The target, a cupin domain-containing protein from Aneurinibacillus: MQVVKLKNLIEEKQIARAKVLSFDKGDIVNLQVKTGEKIARHQTPCDAVVTVVSGEVLFSAGEEAVRLTPGMLIHLKPHEDHELLAIEDASLLVMKIGENRNCGHHG

The starting binder, a 113-residue nanobody: DVQLQASGGGSVQAGGSLRLSCVASQNGIFGLAAGWYRQVPGSQRERVALIVLEVIRYAGSVEGRFTISRDNAKNSIYLQMNNLKPEDSAVYYCRAYYRDDYWGQGTQVTVSS

Predicted complex (target, then binder):
Amino acid sequence: MQVVKLKNLIEEKQIARAKVLSFDKGDIVNLQVKTGEKIARHQTPCDAVVTVVSGEVLFSAGEEAVRLTPGMLIHLKPHEDHELLAIEDASLLVMKIGENRNCGHHG
Amino acid sequence: DVQLQASGGGSVQAGGSLRLSCVASQNGIFGLAAGWYRQVPGSQRERVALIVLEVIRYAGSVEGRFTISRDNAKNSIYLQMNNLKPEDSAVYYCRAYYRDDYWGQGTQVTVSS
């Protein structure tokens, strides 16, 4: 059993990423973004689930955009373009689902 | 190519008001998200105001004094700045979040004591 307590990583940074869990079938990254900062469009090679722990973001994929708040999840298919913009200082979990090195970067 | 034109800066005494404008060269540029930032020499740009869809956020130092607005018909955003203080002196930049980041050229605001 692995237990992780998330830390505030953006006291001194605008954007921070930390891999908080890693196991054979996936990685979990904690992404933290200050208000007004943007994660530019990119894609990942595996299924990903993104959820907001705190704060609020505008999450865009393809031609759709949605506000994500705590209690919401979004699923991204492999190679689905996405970006986000923090509406409020945000902490997210990015859960990358897939075995071994097939998934590449998490983030 | 998308261009943003910022204007409305100038010199004003403390307690005064200014209204900044920013016009986009193409339609829809401010439709998702837009904002105003400011920078003094030697410092990083800081967020002043952000509008995302219908949600508005301000920096704590300007809340209650500044108002961001958007006029989609004129492809414009505005910053109404009231009760100006010397620490508000900076170059003000507009920003649009449409696929890429777009920035205006800046407009100088100088507030004297």

The site lay mostly on the target's strands, where hydrophobic Leu58, Leu85 and Ile87 sat among charged residues such as Lys38, Glu56 and Arg67. Numbering runs sequentially along each chain, with no antibody scheme. All structures and effects on binding here were computed, not measured.

Trial 1 was Leu32Asn/Arg99Ser/Asp100Val, which was predicted to reduce binding. In CDR3, Arg99 had made a backbone hydrogen bond to target Lys38. Asp100 had only grazed that lysine, as CDR1's Leu32 had grazed target Ala65. The variant had no reliable pose, and no single substitution could be blamed.

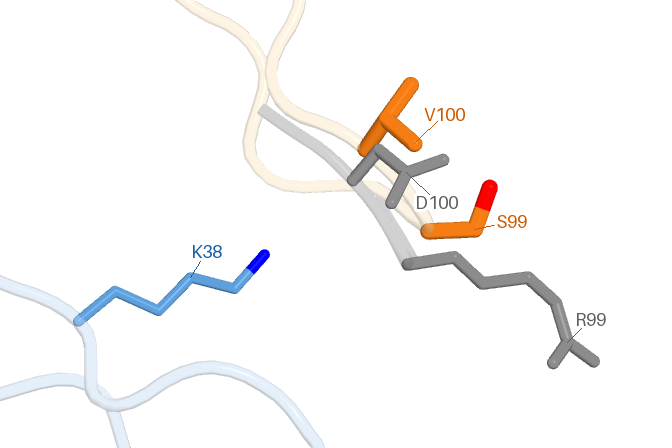
Arg99Ser and Asp100Val near target Lys38, with old side chains gray, new ones orange and target residues blue. Here and below, any dashes link polar atoms that lie close in one sampled model; the text counts only contacts that most of the models share.

Trial 2 made Leu53Phe/Arg57Glu/Asp101Arg, and the predicted hold was looser. In CDR2, Leu53 had rested on target Leu58 and Arg67, and Arg57 had paired with target Glu56. CDR3's Asp101 had brushed target Lys38. Both charge reversals risked repulsion, though no dependable pose emerged to show it.

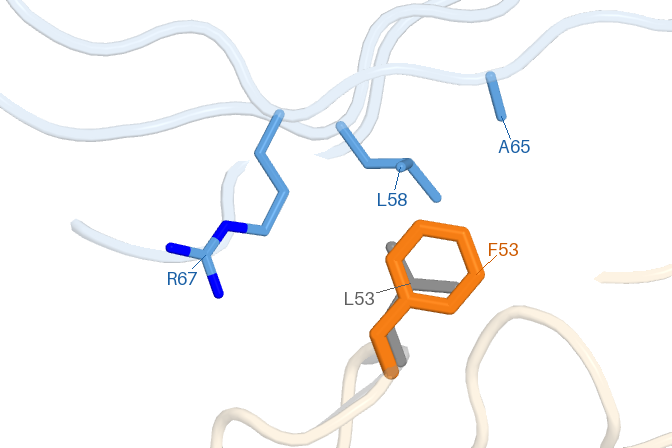
Leu53Phe overlaid on the earlier pose, with target Leu58, Ala65 and Arg67.

My guess from the modelling was that trial 3, Glu54Trp/Arg57Tyr/Asp101Gln, weakened binding. CDR2's Glu54 had lacked a steady contact, while Arg57 had both paired with target Glu56 and lain against target Ile87. Tyrosine cannot keep that salt bridge, which may have mattered, but the variant's placement was uncertain.

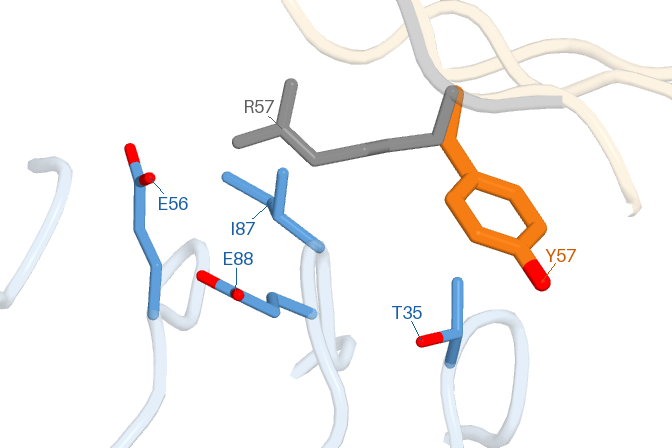
Arg57Tyr overlaid on the earlier pose, with target Thr35, Glu56, Ile87 and Glu88.

In trial 4, Asp101Lys alone reduced predicted binding and left no trustworthy pose. The aspartate had made only slight contact with target Lys38, but putting a second lysine there plausibly turned attraction into repulsion.

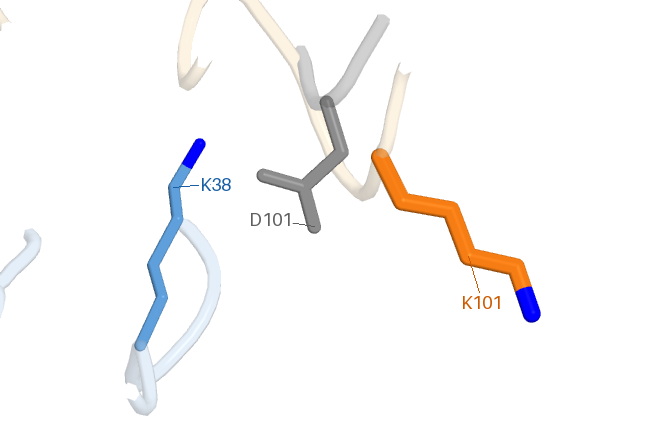
Asp101Lys beside target Lys38.

The change in trial 5 was Arg95Tyr, and the computed grip loosened. This CDR3 arginine had hydrogen-bonded to the backbone of target Gly36. Losing that bond may have hurt, although the model could not place the variant convincingly.

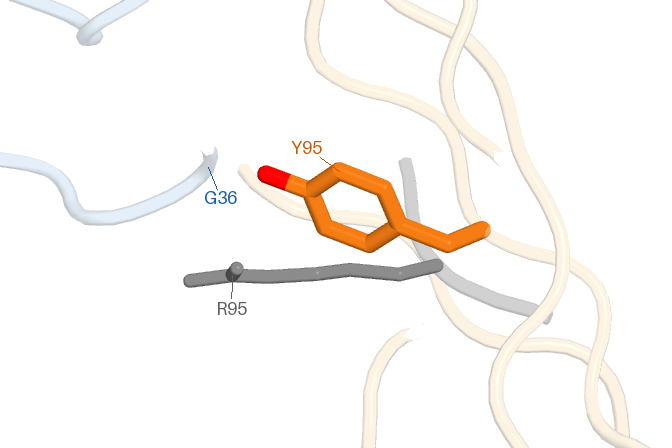
Arg95Tyr beside target Gly36.

Going by the prediction, trial 6's Tyr98Arg strengthened binding greatly, and it became the current lead. Neither side chain at this CDR3 position touched the target steadily. Elsewhere, binder Asp100 gained a salt bridge to target Arg41, while framework Tyr37 lost its hydrogen bond to the target's Gly36 backbone. The effect looked indirect, perhaps a resettling of the loop, and the contacts did not explain its size.

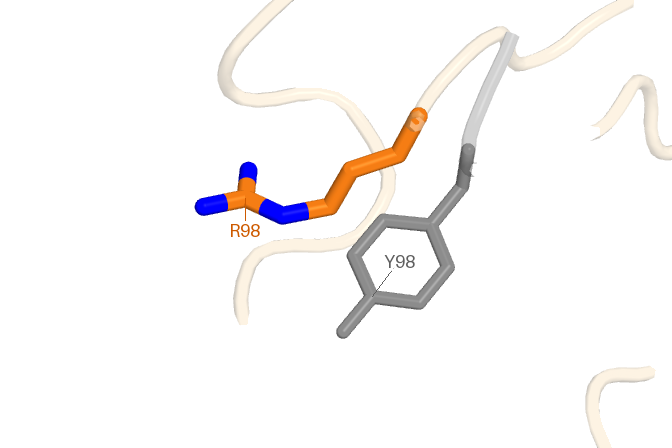
Tyr98Arg, with no target residue near enough to draw.

On this new background, trial 7's Arg95Leu was predicted to reduce binding sharply, with no credible pose. Leucine's side chain could not supply the hydrogen bond to target Gly36, so this arrangement may still have relied on it.

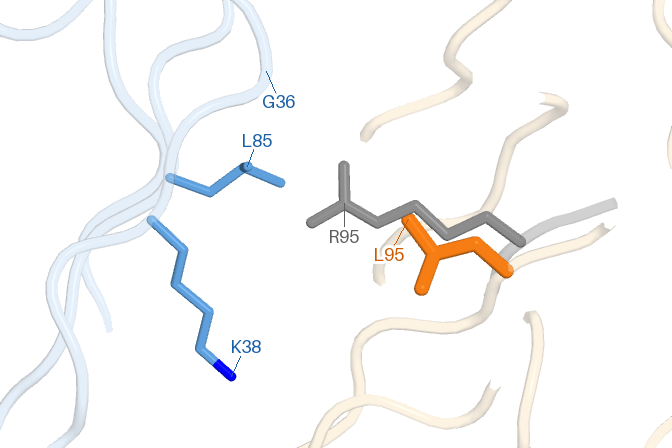
Arg95Leu with target Gly36, Lys38 and Leu85.

Trial 8 swapped Leu53Tyr, for a much looser modelled hold. The leucine had nestled against target Leu58 and Arg67, and the tyrosine variant could not be placed reliably. Together with the earlier variant carrying phenylalanine, this suggested that an aromatic ring fitted poorly here.

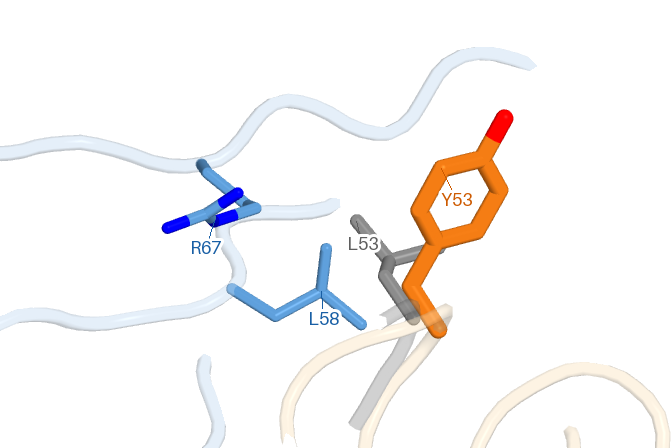
Leu53Tyr with target Leu58 and Arg67.

My reading of trial 9 was that Leu50Tyr greatly weakened predicted binding. This CDR2 leucine had only skimmed target Thr35, Gly36 and Ala86. Light contact need not mean spare room, and the ring may have crowded the interface, but there was no firm pose to check.

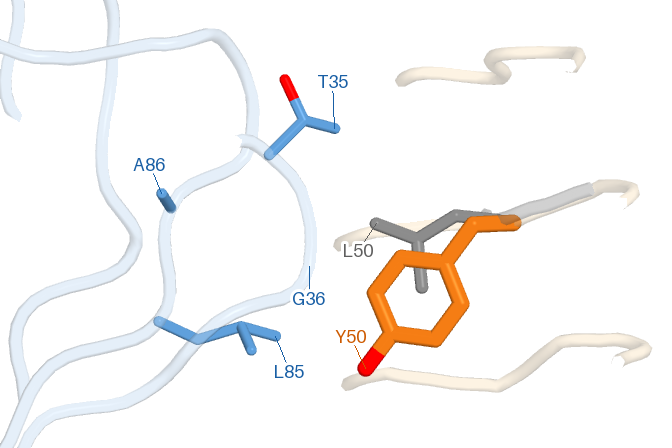
Leu50Tyr overlaid on the earlier pose, with target Thr35, Gly36, Leu85 and Ala86.

In trial 10, Leu32Gly/Val52Asp/Arg99Lys cut predicted binding heavily and left the pose unresolved. Leu32 had been marginal, while Arg99 by now paired with target Glu83. CDR2's Val52 had sat on target Leu58 and Ile87. Burying an aspartate against those hydrophobic residues seemed costly, though it was not tested alone.

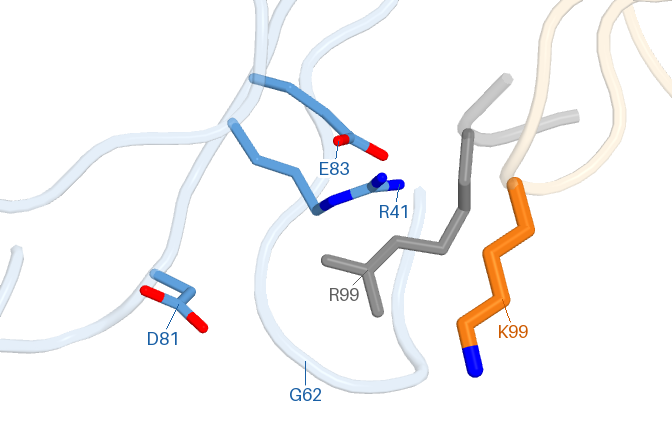
Arg99Lys overlaid on the earlier pose, with target Arg41, Gly62, Asp81 and Glu83.

Trial 11's change was Leu32Trp. The predicted hold was tighter, making this the current lead. Where leucine had hardly reached target Leu58 and Ala65, the broad indole lay across both, plus target Ser60 and Glu63. CDR3 gained contacts too: Tyr97 packed against target Leu58, Arg98 formed a salt bridge with target Glu63, and Arg99 met target Gly62. The tryptophan apparently filled underused space and helped seat the neighbouring loop.

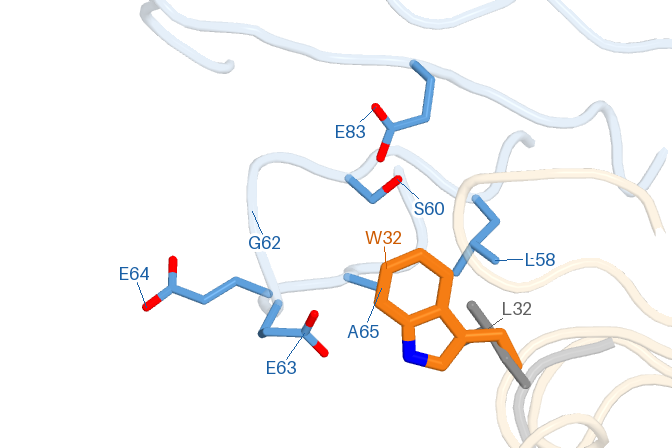
Leu32Trp with target Leu58, Ser60, Glu63, Ala65 and their neighbours.

I took the prediction for trial 12, Trp32Met/Leu50Ser/Asp101Glu, to mean far weaker binding. It removed the indole's broad contact, shrank the lightly touching Leu50, and lengthened Asp101, which by then formed a salt bridge with target Lys38. Losing the ring was my main suspect, but no reliable pose emerged and the effects were inseparable.

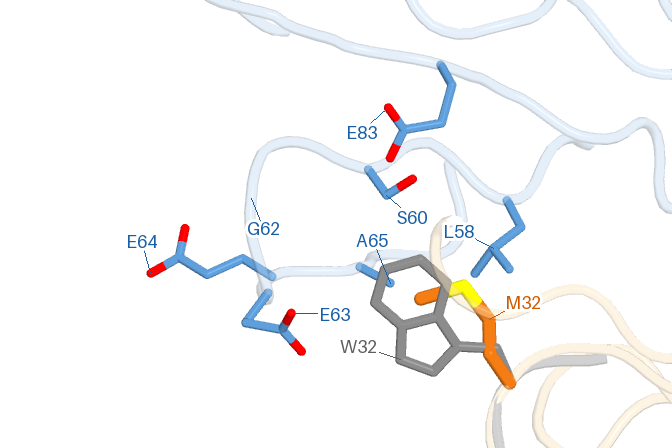
Trp32Met overlaid on the earlier pose, with target Leu58, Ser60, Glu63, Ala65 and their neighbours.

In trial 13, Val55Glu/Arg95Phe/Arg99His boosted predicted binding and became the current lead. In CDR2, Val55 had packed against target Arg67 and Ile87; glutamate stayed on the arginine and added a salt bridge. Phe95 gave up the bond to target Gly36 and made no steady contact. Arg99 had paired with target Glu83 at the price of sitting near the like-charged target Arg41. Histidine, which can both donate and accept, hydrogen-bonded to target Arg41, Glu63 and Glu83.

Framework Arg47 also moved from target Thr35 to a salt bridge with target Glu88 and a hydrogen bond to the target's Ile87 backbone. Binder Leu50 settled against that isoleucine, and binder Asp100 lost its pairing with target Arg41. No substitution could take sole credit, but the Gly36 bond was evidently dispensable in this combination.

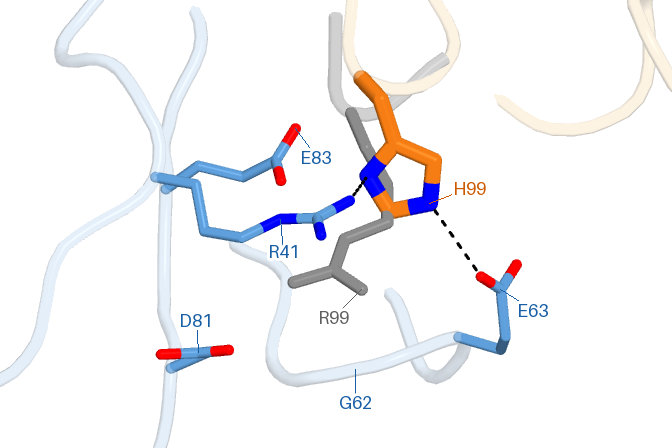
Arg99His with target Arg41, Gly62, Glu63, Asp81 and Glu83.

Trial 14 changed Val52Leu, and the computed hold was looser. Leucine touched the same target residues as valine: Leu58, Arg67 and Ile87. However, binder Leu50 and Arg57 lost their packing on target Ile87, and binder Glu55 its packing on target Arg67. The longer side chain probably propped its neighbours away from the surface.

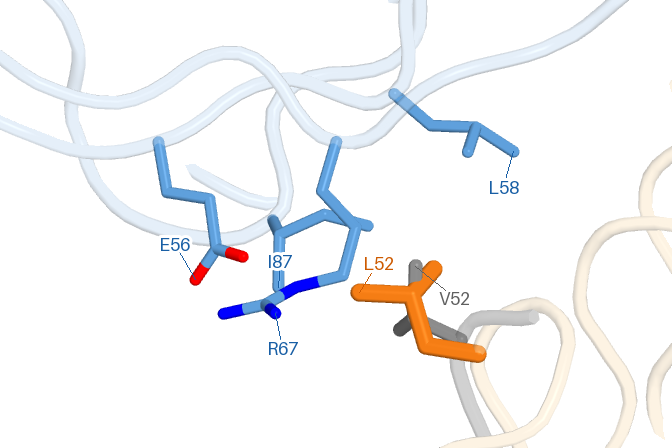
Val52Leu with target Glu56, Leu58, Arg67 and Ile87.

From the model, I expected trial 15's Phe95Arg/His99Lys/Asp101Thr to bind far more weakly. Arg95 regained the hydrogen bond to target Gly36, but Thr101 touched target Lys38 without a salt bridge. Lys99 traded histidine's hydrogen bonds for a pairing with target Glu63 and brought positive charge back near target Arg41. Binder Trp32, Arg57 and Tyr97 each lost a contact as well. The restored bond apparently could not cover these losses.

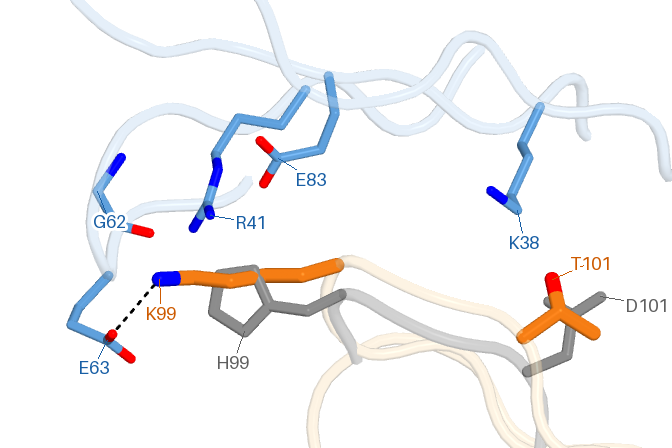
His99Lys and Asp101Thr with target Lys38, Arg41, Gly62, Glu63 and Glu83.

In trial 16, His99Gly reduced predicted binding. The hydrogen-bond network vanished, leaving only a faint touch on target Glu83, and binder Trp32 slipped off target Leu58. This isolated substitution supported a contribution from the histidine itself.

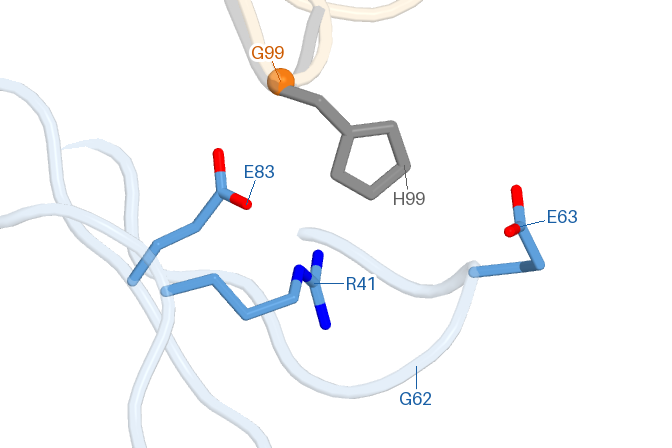
His99Gly with target Arg41, Gly62, Glu63 and Glu83.

Trial 17's change was His99Asp, and the modelled hold was much looser. Aspartate replaced the histidine's network with a salt bridge to target Arg41, but sat close to the like-charged target Glu83. Binder Trp32 again lost target Leu58. In this patch of mixed charge, either sign seemed to meet a repelling neighbour, and the acid fared worse than having no side chain.

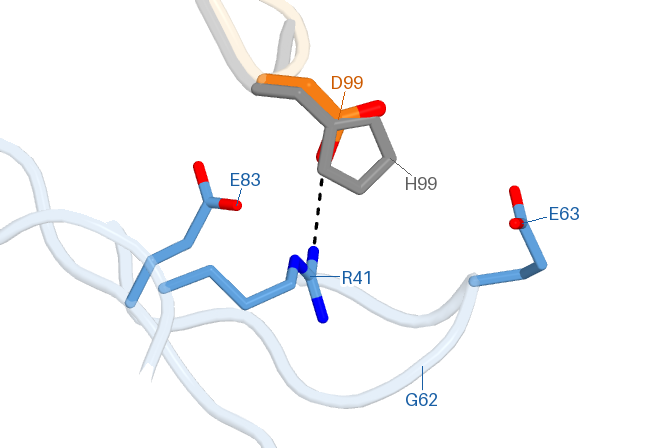
His99Asp with target Arg41, Gly62, Glu63 and Glu83.

My guess, following the computation, was that trial 18's Trp32Ser/Glu55Tyr/His99Tyr weakened binding severely. It removed the indole, the salt bridge to target Arg67 and the histidine all at once. With no convincing pose, I could not apportion the damage.

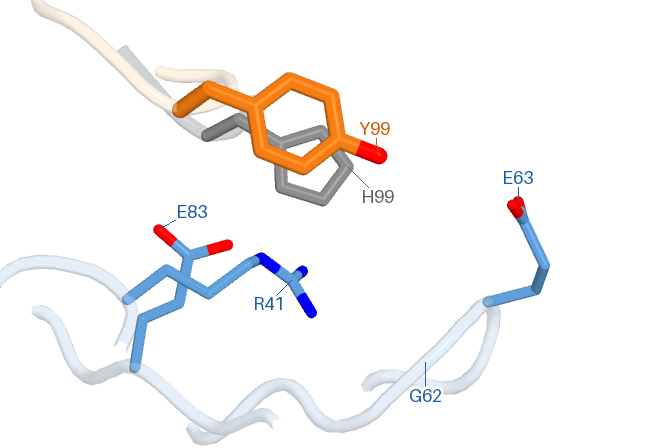
His99Tyr with target Arg41, Gly62, Glu63 and Glu83.

The best design overall came from trial 13. It carried Leu32Trp/Val55Glu/Arg95Phe/Tyr98Arg/Arg99His, had a confidently modelled interface, and was predicted to bind far better than the start: DVQLQASGGGSVQAGGSLRLSCVASQNGIFGWAAGWYRQVPGSQRERVALIVLEEIRYAGSVEGRFTISRDNAKNSIYLQMNNLKPEDSAVYYCFAYRHDDYWGQGTQVTVSS

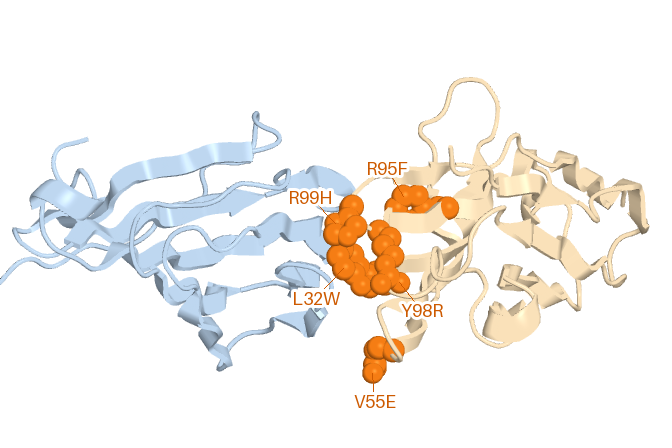
The final complex, target pale blue and binder pale orange, with side chains that differ from the start as orange spheres.

For this target, the predictions favored a closely fitted hydrophobic core. That meant a broad tryptophan at binder position 32 over target Leu58 and Ala65, and Tyr97 on target Leu58 and Leu85. It also meant compact aliphatic residues at binder positions 50, 52 and 53, covering target Ile87 and Leu58.

Around that core, the favored design matched charges. Binder Glu55 met target Arg67, and binder Asp101 met target Lys38. Binder arginines at 47, 57 and 98 met target Glu88, Glu56 and Glu63, though few of these pairs were tested alone. Among the target's Arg41, Glu63 and Glu83, binder position 99 did best with histidine, a versatile hydrogen-bonder that need not carry a charge.

The predictions argued against extra bulk at binder positions 50, 52 and 53, a positive charge at 101, and an acid or glycine at 99. Position 95 appeared to depend on context: replacing its arginine alone lowered predicted binding, yet phenylalanine was accommodated alongside Glu55 and His99.